# Shaping a helical minibinder against an EXPERA domain protein

The target is an EXPERA domain-containing protein from Myxococcia, possibly a single domain of it.

Target sequence: MSLRKKDIFFVACFSFFAFSSFFSDSWHALGLLEGDGFWPTANRWYGEVAKDYFFLADHQYVRVNTGISGMIYGPFYLVLVYAFVKGKNWIRTPALIYVGAMLHGCTEFLIYEYWIGPPPGNPVVFWLFNGPYWVIPFMLGVRMWKPEPFGTASA

The site combines helices and loops, spanning target residues from Leu33 to Arg63 and from Trp115 to Pro118. The binder has 66 residues and two helices.

Starting design: QNYFAYRLPLARRLQQLLDEFLRAVSTTSSSEDRRQLRRQFRRRAQQEHEEGEREYMEALERRRRR

A model of the two together, with the target as the first chain:
């Protein structure tokens, strides 16, 4: 089964999510926000530009979430990309579980962002960087909802 | 009264703290000085959260006793 044109979007999105999980989020989860390398600097840049109090304050809740991203979601994103490229229907159930987990966790995180401290001072940048983590999983849920989302020929 | 009534003053104090930090770090060229500003900001933010939670719990306790 060749990669479908409509699925190129998902492959690109989840490849990017994997990249972010393994590099940006993993560095933050390890408490390296104060490091001098590229990723700590990029992470601090995001926090300062978005005026993301919750991120800049380095709350434990944020570190737990970035740790889960690097250890669990990152590897899952690689599996998801593989399944989309090869048309593997077995991904459906794990993908729907991920959608439920991500929509719940991201919604909780976004509400907490506005509740714990000042809301993001630059909401355009904040939502540009964080909004896809809600929207794209929702779209995945729609894509995976039917049985055999890649058709009956997948092995 | 309720938890949100106590959260608004905390949110305002944290906004002031964040604005002061962002202003200070934007005018500081030294990497070590910027790092110290970030540590100080985080320490102060933690202190504000702990004090705000303490104030709320004390107010809740007073209401229970009345």
């Amino acid at each position: 089964m060749s990669l479908r044109k409509k699925d190129i979007f998902f492959v690109a999105c989840f490849s990017f999510f994997a990249f972010s999980s393994f590099f940006s989020d993993s560095w933050h989860a390890l408490g390296l926000l104060e490091g001098d390398g590229f990723w700590p600097t990029a992470n601090r840049w995001y926090g300062e530009v978005a005026k993301d109090y919750f991120f800049l304050a380095d709350h434990q809740y944020v570190r737990v979430n970035t740790g889960i991203s690097g250890m669990i979601y990152g590897p899952f994103y690689l599996v998801l990309v593989y399944a989309f490229v090869k048309g593997k229907n077995w991904i459906r159930t794990p993908a729907l579980i991920y959608v439920g987990a991500m929509l719940h966790g991201c919604t909780e995180f976004l509400i907490y962002e506005y509740w714990i401290g000042p809301p993001p001072g630059n909401p355009v940048v904040f939502w540009l960087f964080n909004g896809p983590y809600w929207v794209i999983p929702f779209m995945l849920g729609v894509r995976m909802w039917k049985p055999e989302p890649f058709g009956t020929a997948s092995a | 009264q309720n938890y949100f009534a106590y959260r608004l003053p905390l949110a305002r104090r944290l906004q002031q703290l964040l604005d002061e930090f962002l202003r200070a770090v934007s005018t500081t060229s030294s990497s070590e000085d910027r790092r110290q500003l970030r540590r100080q900001f985080r320490r102060r933010a933690q202190q504000e959260h702990e004090e705000g939670e303490r104030e709320y719990m004390e107010a809740l306790e007073r209401r229970r006793r009345r």

All structures and effects on binding described here come from computation rather than experiment. Each design is made from, and compared with, the best so far, called the reference.

1. H49E changes helix 2 of the starting binder, which cannot be placed reliably on the target, so His49 has no assignable partner. The design ranks higher and becomes the reference. Glu49 hydrogen bonds to target Tyr53 and His59, and its carboxylate, a good acceptor, probably helps fix the helix in place.

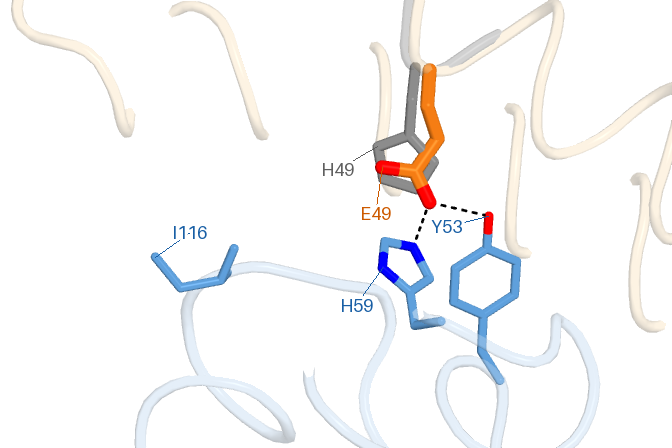
H49E beside target Tyr53 and His59, with the old side chain gray, the new one orange and target residues blue. Dashes in these pictures mark polar contacts in a single prediction; a bond that most other predictions lack is treated as absent in the text.

2. F4I+R7A+E49F replaces Phe4 and Arg7, which lie against target Ile116, and Glu49, the partner of target Tyr53 and His59. It ranks far lower, with no dependable placement. Losing the hydrogen bonds of Glu49, or that of Arg7 to the target backbone, could explain this, but the substitutions cannot be separated.

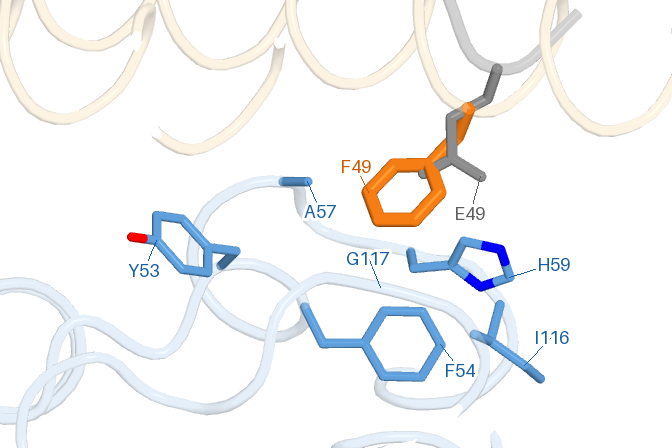
E49F with target Tyr53, Phe54 and His59.

3. F4A+F21Y+R38Y alters Phe4, against target Ile116; Phe21, without a stable partner; and Arg38, salt-bridged to target Glu34 but close to target Arg44. This ranks higher, and all three carry forward. Ala4 makes no lasting contact, Tyr21 hydrogen bonds to target Glu48, and Tyr38 settles among target Leu33, Glu34, Arg44 and Leu56, bonding to the Leu56 backbone. Binder Tyr3 also reaches target Trp115, and Arg42 pairs with target Asp58. Added contacts and relief of charge repulsion may both contribute.

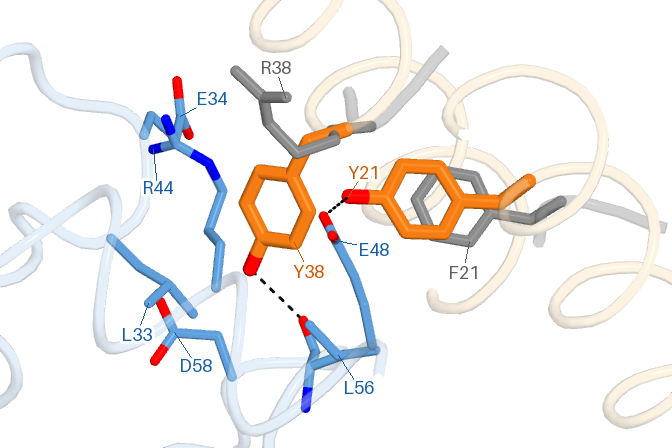
R38Y and F21Y with target Glu34, Arg44, Glu48 and Leu56.

4. L22A+V25Y changes two helix 1 residues resting on target Glu48, with Leu22 also meeting target Lys51. The result ranks far lower. Its placement becomes uncertain, perhaps because alanine leaves a gap or tyrosine crowds the surface.

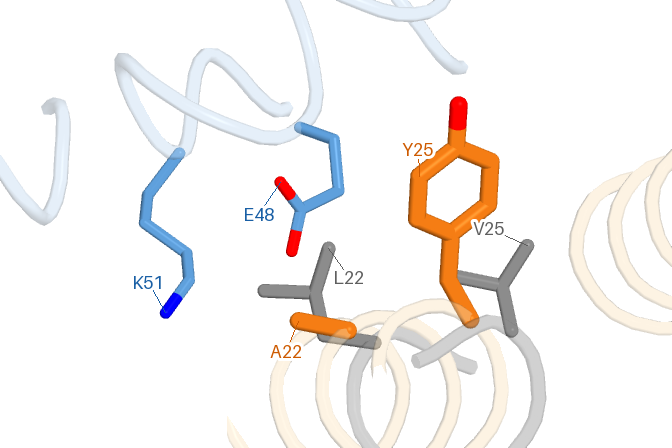
L22A and V25Y with target Glu48 and Lys51.

5. Q1P+E61A+R66Q affects residues at or near the binder's ends, none in regular contact with the target. The design ranks higher and is the new reference. The replacements form no stable contacts either, so the interface does not explain the gain.

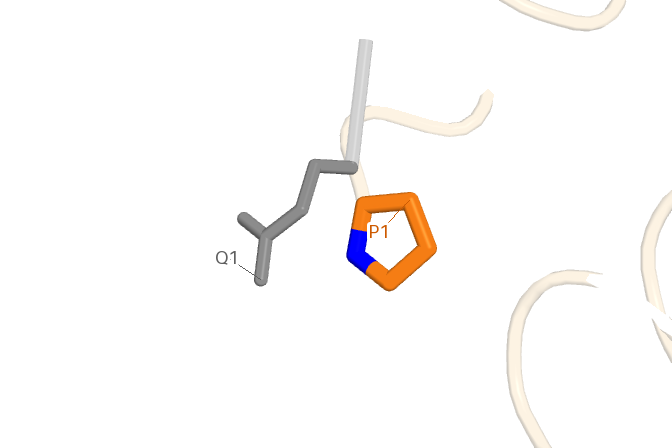
Q1P, with no target residue near enough to draw.

6. R42L removes the binder arginine that forms salt bridges with target Glu34 and Asp58. The ranking is essentially unchanged, and the reference stays. Leu42 lies against target Glu34 and Ala57, so nonpolar packing may offset the lost charge pairing.

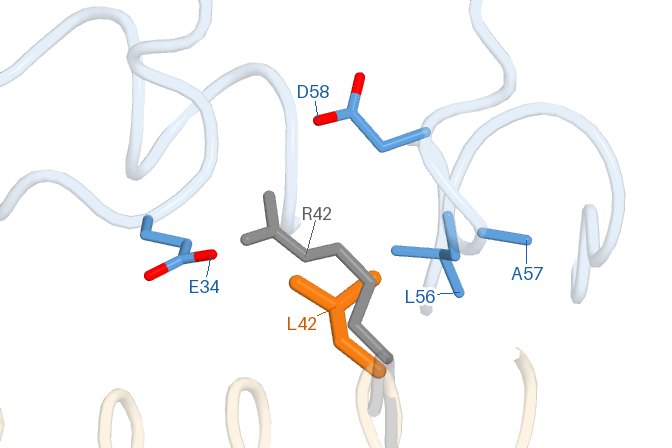
R42L with target Glu34, Ala57 and Asp58.

7. E51Q neutralizes a helix 2 glutamate with no persistent target partner. It ranks about level and is not kept. Gln51 also stays out of the interface, which fits the result, although binder Arg35 now touches target Gly35.

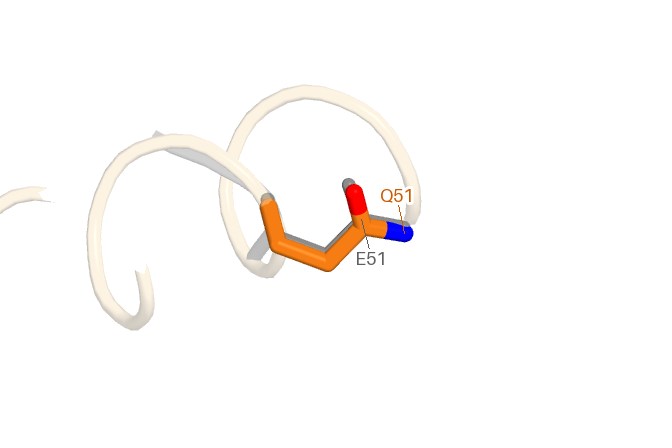
E51Q, with no target residue near enough to draw.

8. L22I reshapes the binder side chain lying against target Glu48 and Lys51. The design ranks about the same, so Leu22 remains. Isoleucine keeps both partners, suggesting that either isomer can cover the nonpolar stems of these charged residues.

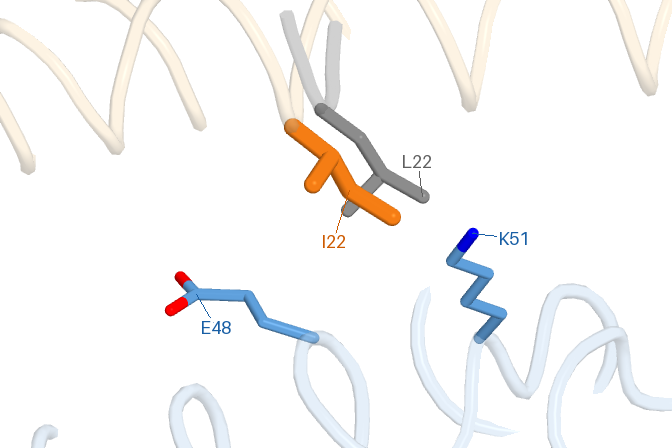
L22I with target Glu48 and Lys51.

9. Y3F+P9E changes two helix 1 residues, neither holding a consistent target contact in the current reference. It ranks far higher, and both substitutions carry forward. Phe3 rests against target Trp115, while Glu9 has no stable partner; binder Glu49 loses its packing with target Tyr53 but keeps the hydrogen bond. Aromatic packing may help, as may removing a proline from the helix.

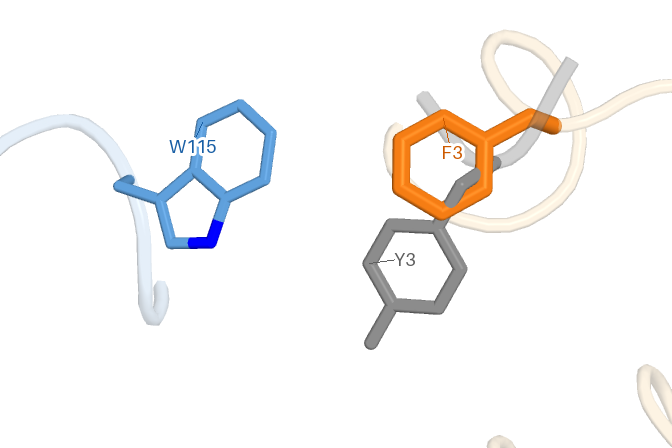
Y3F beside target Trp115, with the old binder overlaid on the new pose.

10. F3K+L14I+L22T replaces Phe3 at target Trp115, Leu14 at target Tyr53 and Pro118, and Leu22 at target Glu48 and Lys51. This combination ranks far lower. Ile14 keeps its partners, but Lys3 leaves Trp115, Thr22 loses Lys51, and binder Leu18 slips off Tyr53. Thinner hydrophobic packing along helix 1 is the likely cost.

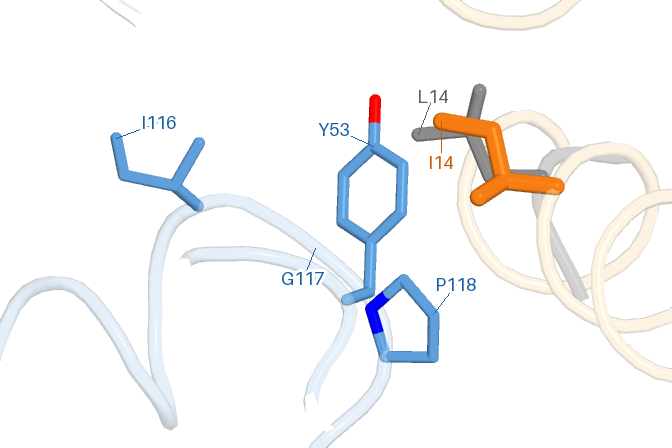
L14I with target Tyr53 and Pro118.

11. Q15V+Y21A changes Gln15, against target Pro118, and Tyr21, which touches and hydrogen bonds to target Glu48. The design ranks far lower. Val15 still meets Pro118, whereas Ala21 loses contact and binder Tyr38 trades target Leu33 and Glu34 for a bond to Glu48. Removing Tyr21 seems the likelier cause, though it is not tested alone.

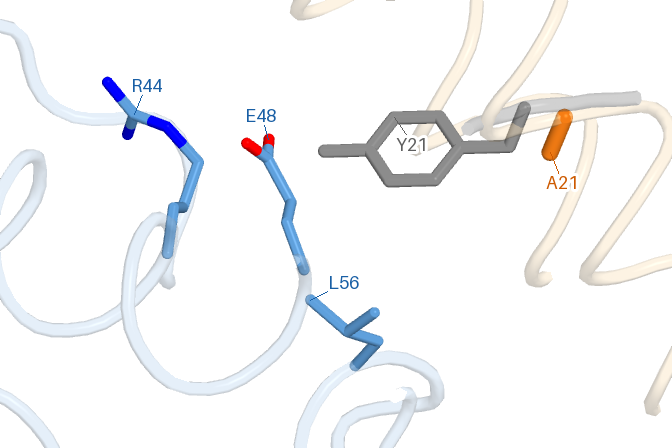
Y21A with target Arg44, Glu48 and Leu56.

12. A11L+V25E+R39K alters Ala11 and Val25, which graze target Pro118 and Glu48 respectively, and Arg39, against target Glu34. It ranks lower. Leu11 reaches target Gly117 and Pro118, and Lys39 keeps its partner. However, Glu25 sits against target Glu48, which loses its salt bridge to binder Arg34, so repulsion between the carboxylates may outweigh the added packing.

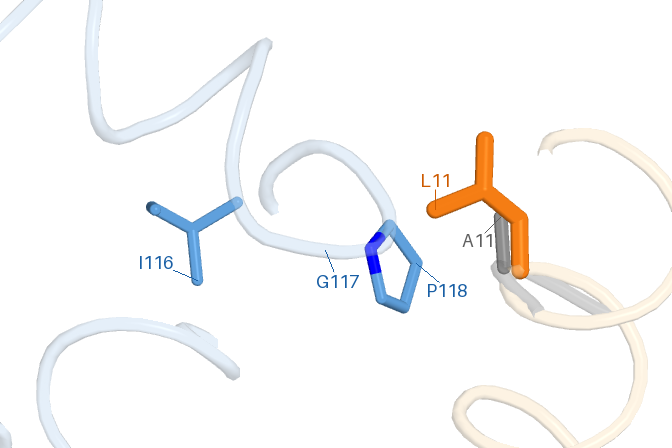
A11L with target Ile116, Gly117 and Pro118.

13. L14F+L22K+Y38R replaces Leu14 at target Tyr53 and Pro118, Leu22 at target Glu48 and Lys51, and Tyr38 among target Leu33, Glu34, Arg44 and Leu56. The result ranks far lower and has no reliable placement. Positive charges introduced near target Lys51 and Arg44 are plausible causes, as is the extra bulk of Phe14.

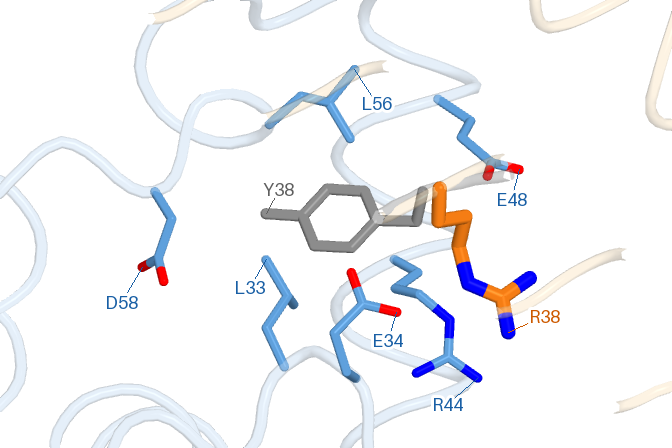
Y38R with target Leu33, Glu34, Arg44 and Leu56.

14. E49N shortens and neutralizes the binder side chain bonded to target Tyr53 and His59. This design ranks lower. Asn49 keeps the bond to Tyr53 but not His59, and binder Arg42 loses packing against target Asp58. Glutamate's reach, its charge, or both appear to matter.

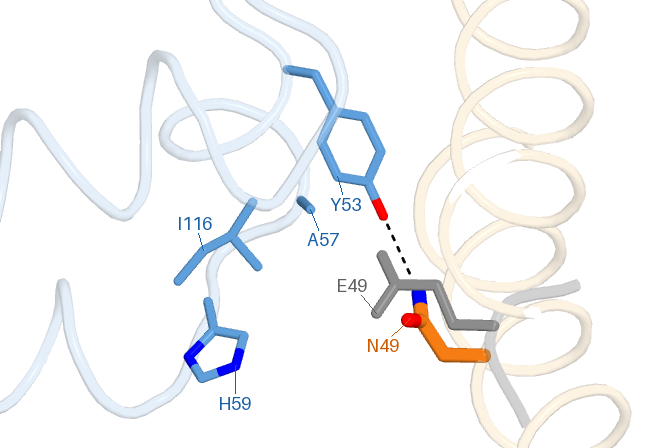
E49N with target Tyr53 and His59.

15. L14W+Y38M+E49N changes Leu14 at target Tyr53 and Pro118, Tyr38 in the patch around target Leu56, and Glu49 at target Tyr53 and His59. It ranks far lower. Trp14 bonds to Tyr53 and extends to target Phe54, His59 and Gly117, but Met38 loses target Leu33 and the Leu56 backbone bond, and Asn49 only brushes His59. The lost hydrogen bonds may dominate, or tryptophan may itself crowd the site.

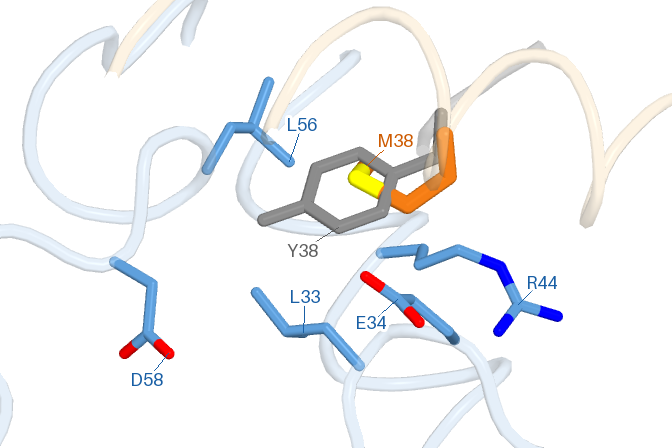
Y38M with target Leu33, Glu34, Arg44 and Leu56.

16. R7H+R35Y replaces Arg7, bonded to the backbone of target Trp115 and Ile116, and Arg35, which bonds to the target Glu34 backbone and touches target Asp36. The pair ranks far lower. His7 holds only Trp115, while Tyr35 bonds to target Glu34 and the Gly35 backbone and meets target Arg44. Binder Tyr38 and Arg39 lose Glu34, and binder Glu32 approaches the like-charged Asp36. The new tyrosine seems to gain contacts at its neighbors' expense.

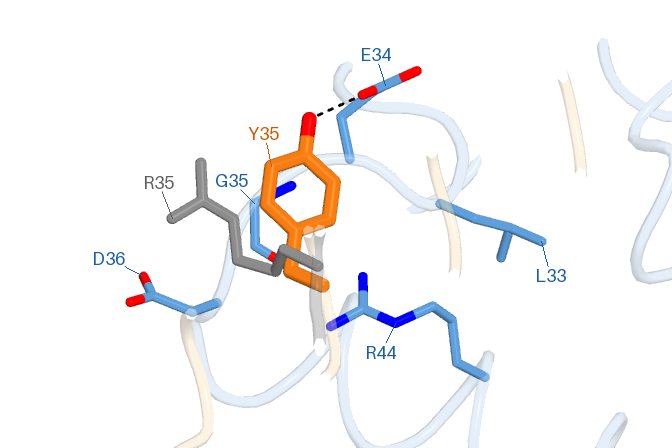
R35Y with target Glu34, Gly35, Asp36 and Arg44.

17. R35Y+F41W changes Arg35, at target Glu34 and Asp36, and Phe41, against target Tyr53 and Leu56. The design ranks lower. Tyr35 and its neighbors rearrange as in design 16, Trp41 adds target Ala57, and binder Leu18 loses target Lys51. The repeated pattern casts suspicion on R35Y, though neither design isolates it.

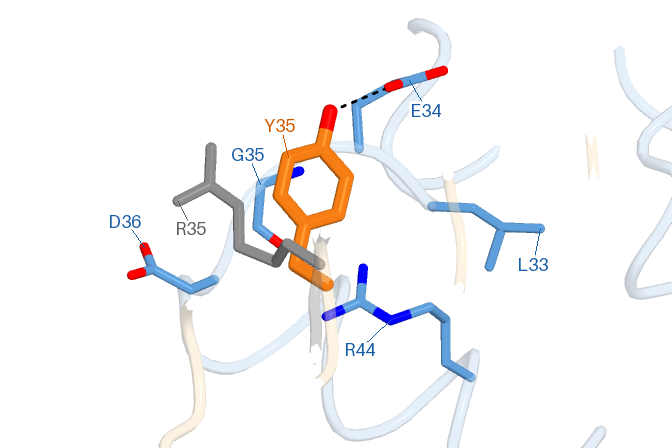
R35Y near target Leu33, Glu34, Gly35, Asp36 and Arg44.

Design 9 is the best overall, ranking far higher than the start, with a confidently predicted interface. It carries Q1P+Y3F+F4A+P9E+F21Y+R38Y+H49E+E61A+R66Q.

Final sequence: PNFAAYRLELARRLQQLLDEYLRAVSTTSSSEDRRQLYRQFRRRAQQEEEEGEREYMEALARRRRQ

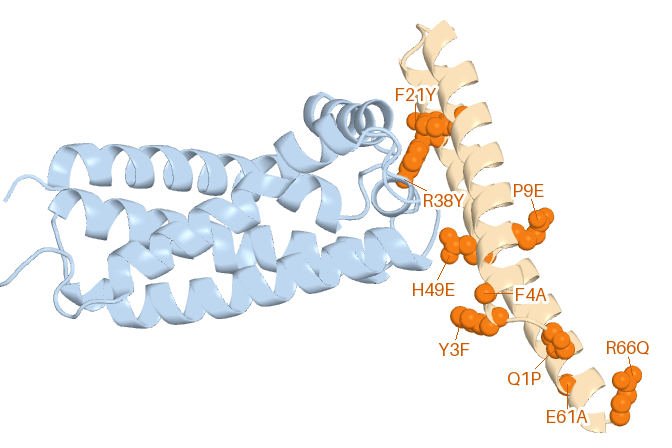
The final complex, with the target pale blue, the binder pale orange and side chains that differ from the start as orange spheres.

Along binder helix 1, the predictions favor nonpolar packing supported by hydrogen bonds: Phe3 at target Trp115, Arg7 reaching the adjacent backbone, Leu14 and Leu18 around target Tyr53, Tyr21 bonded to target Glu48, and leucine or isoleucine at position 22. On helix 2 they favor Arg34 paired with target Glu48, Arg35 at the acidic loop, Tyr38 against target Arg44 and Leu56, and Glu49 bridging target Tyr53 and His59. Glu49 has the most direct support, since most other preferences rest on combined substitutions or contacts alone. Binder position 42 accepts arginine or leucine.

The predictions argue against shrinking binder positions 21, 22 or 49, against placing like charges beside target Arg44, Glu48 or Lys51, and possibly against proline within helix 1. They also disfavor designs that add bulky contacts while giving up established hydrogen bonds and packing.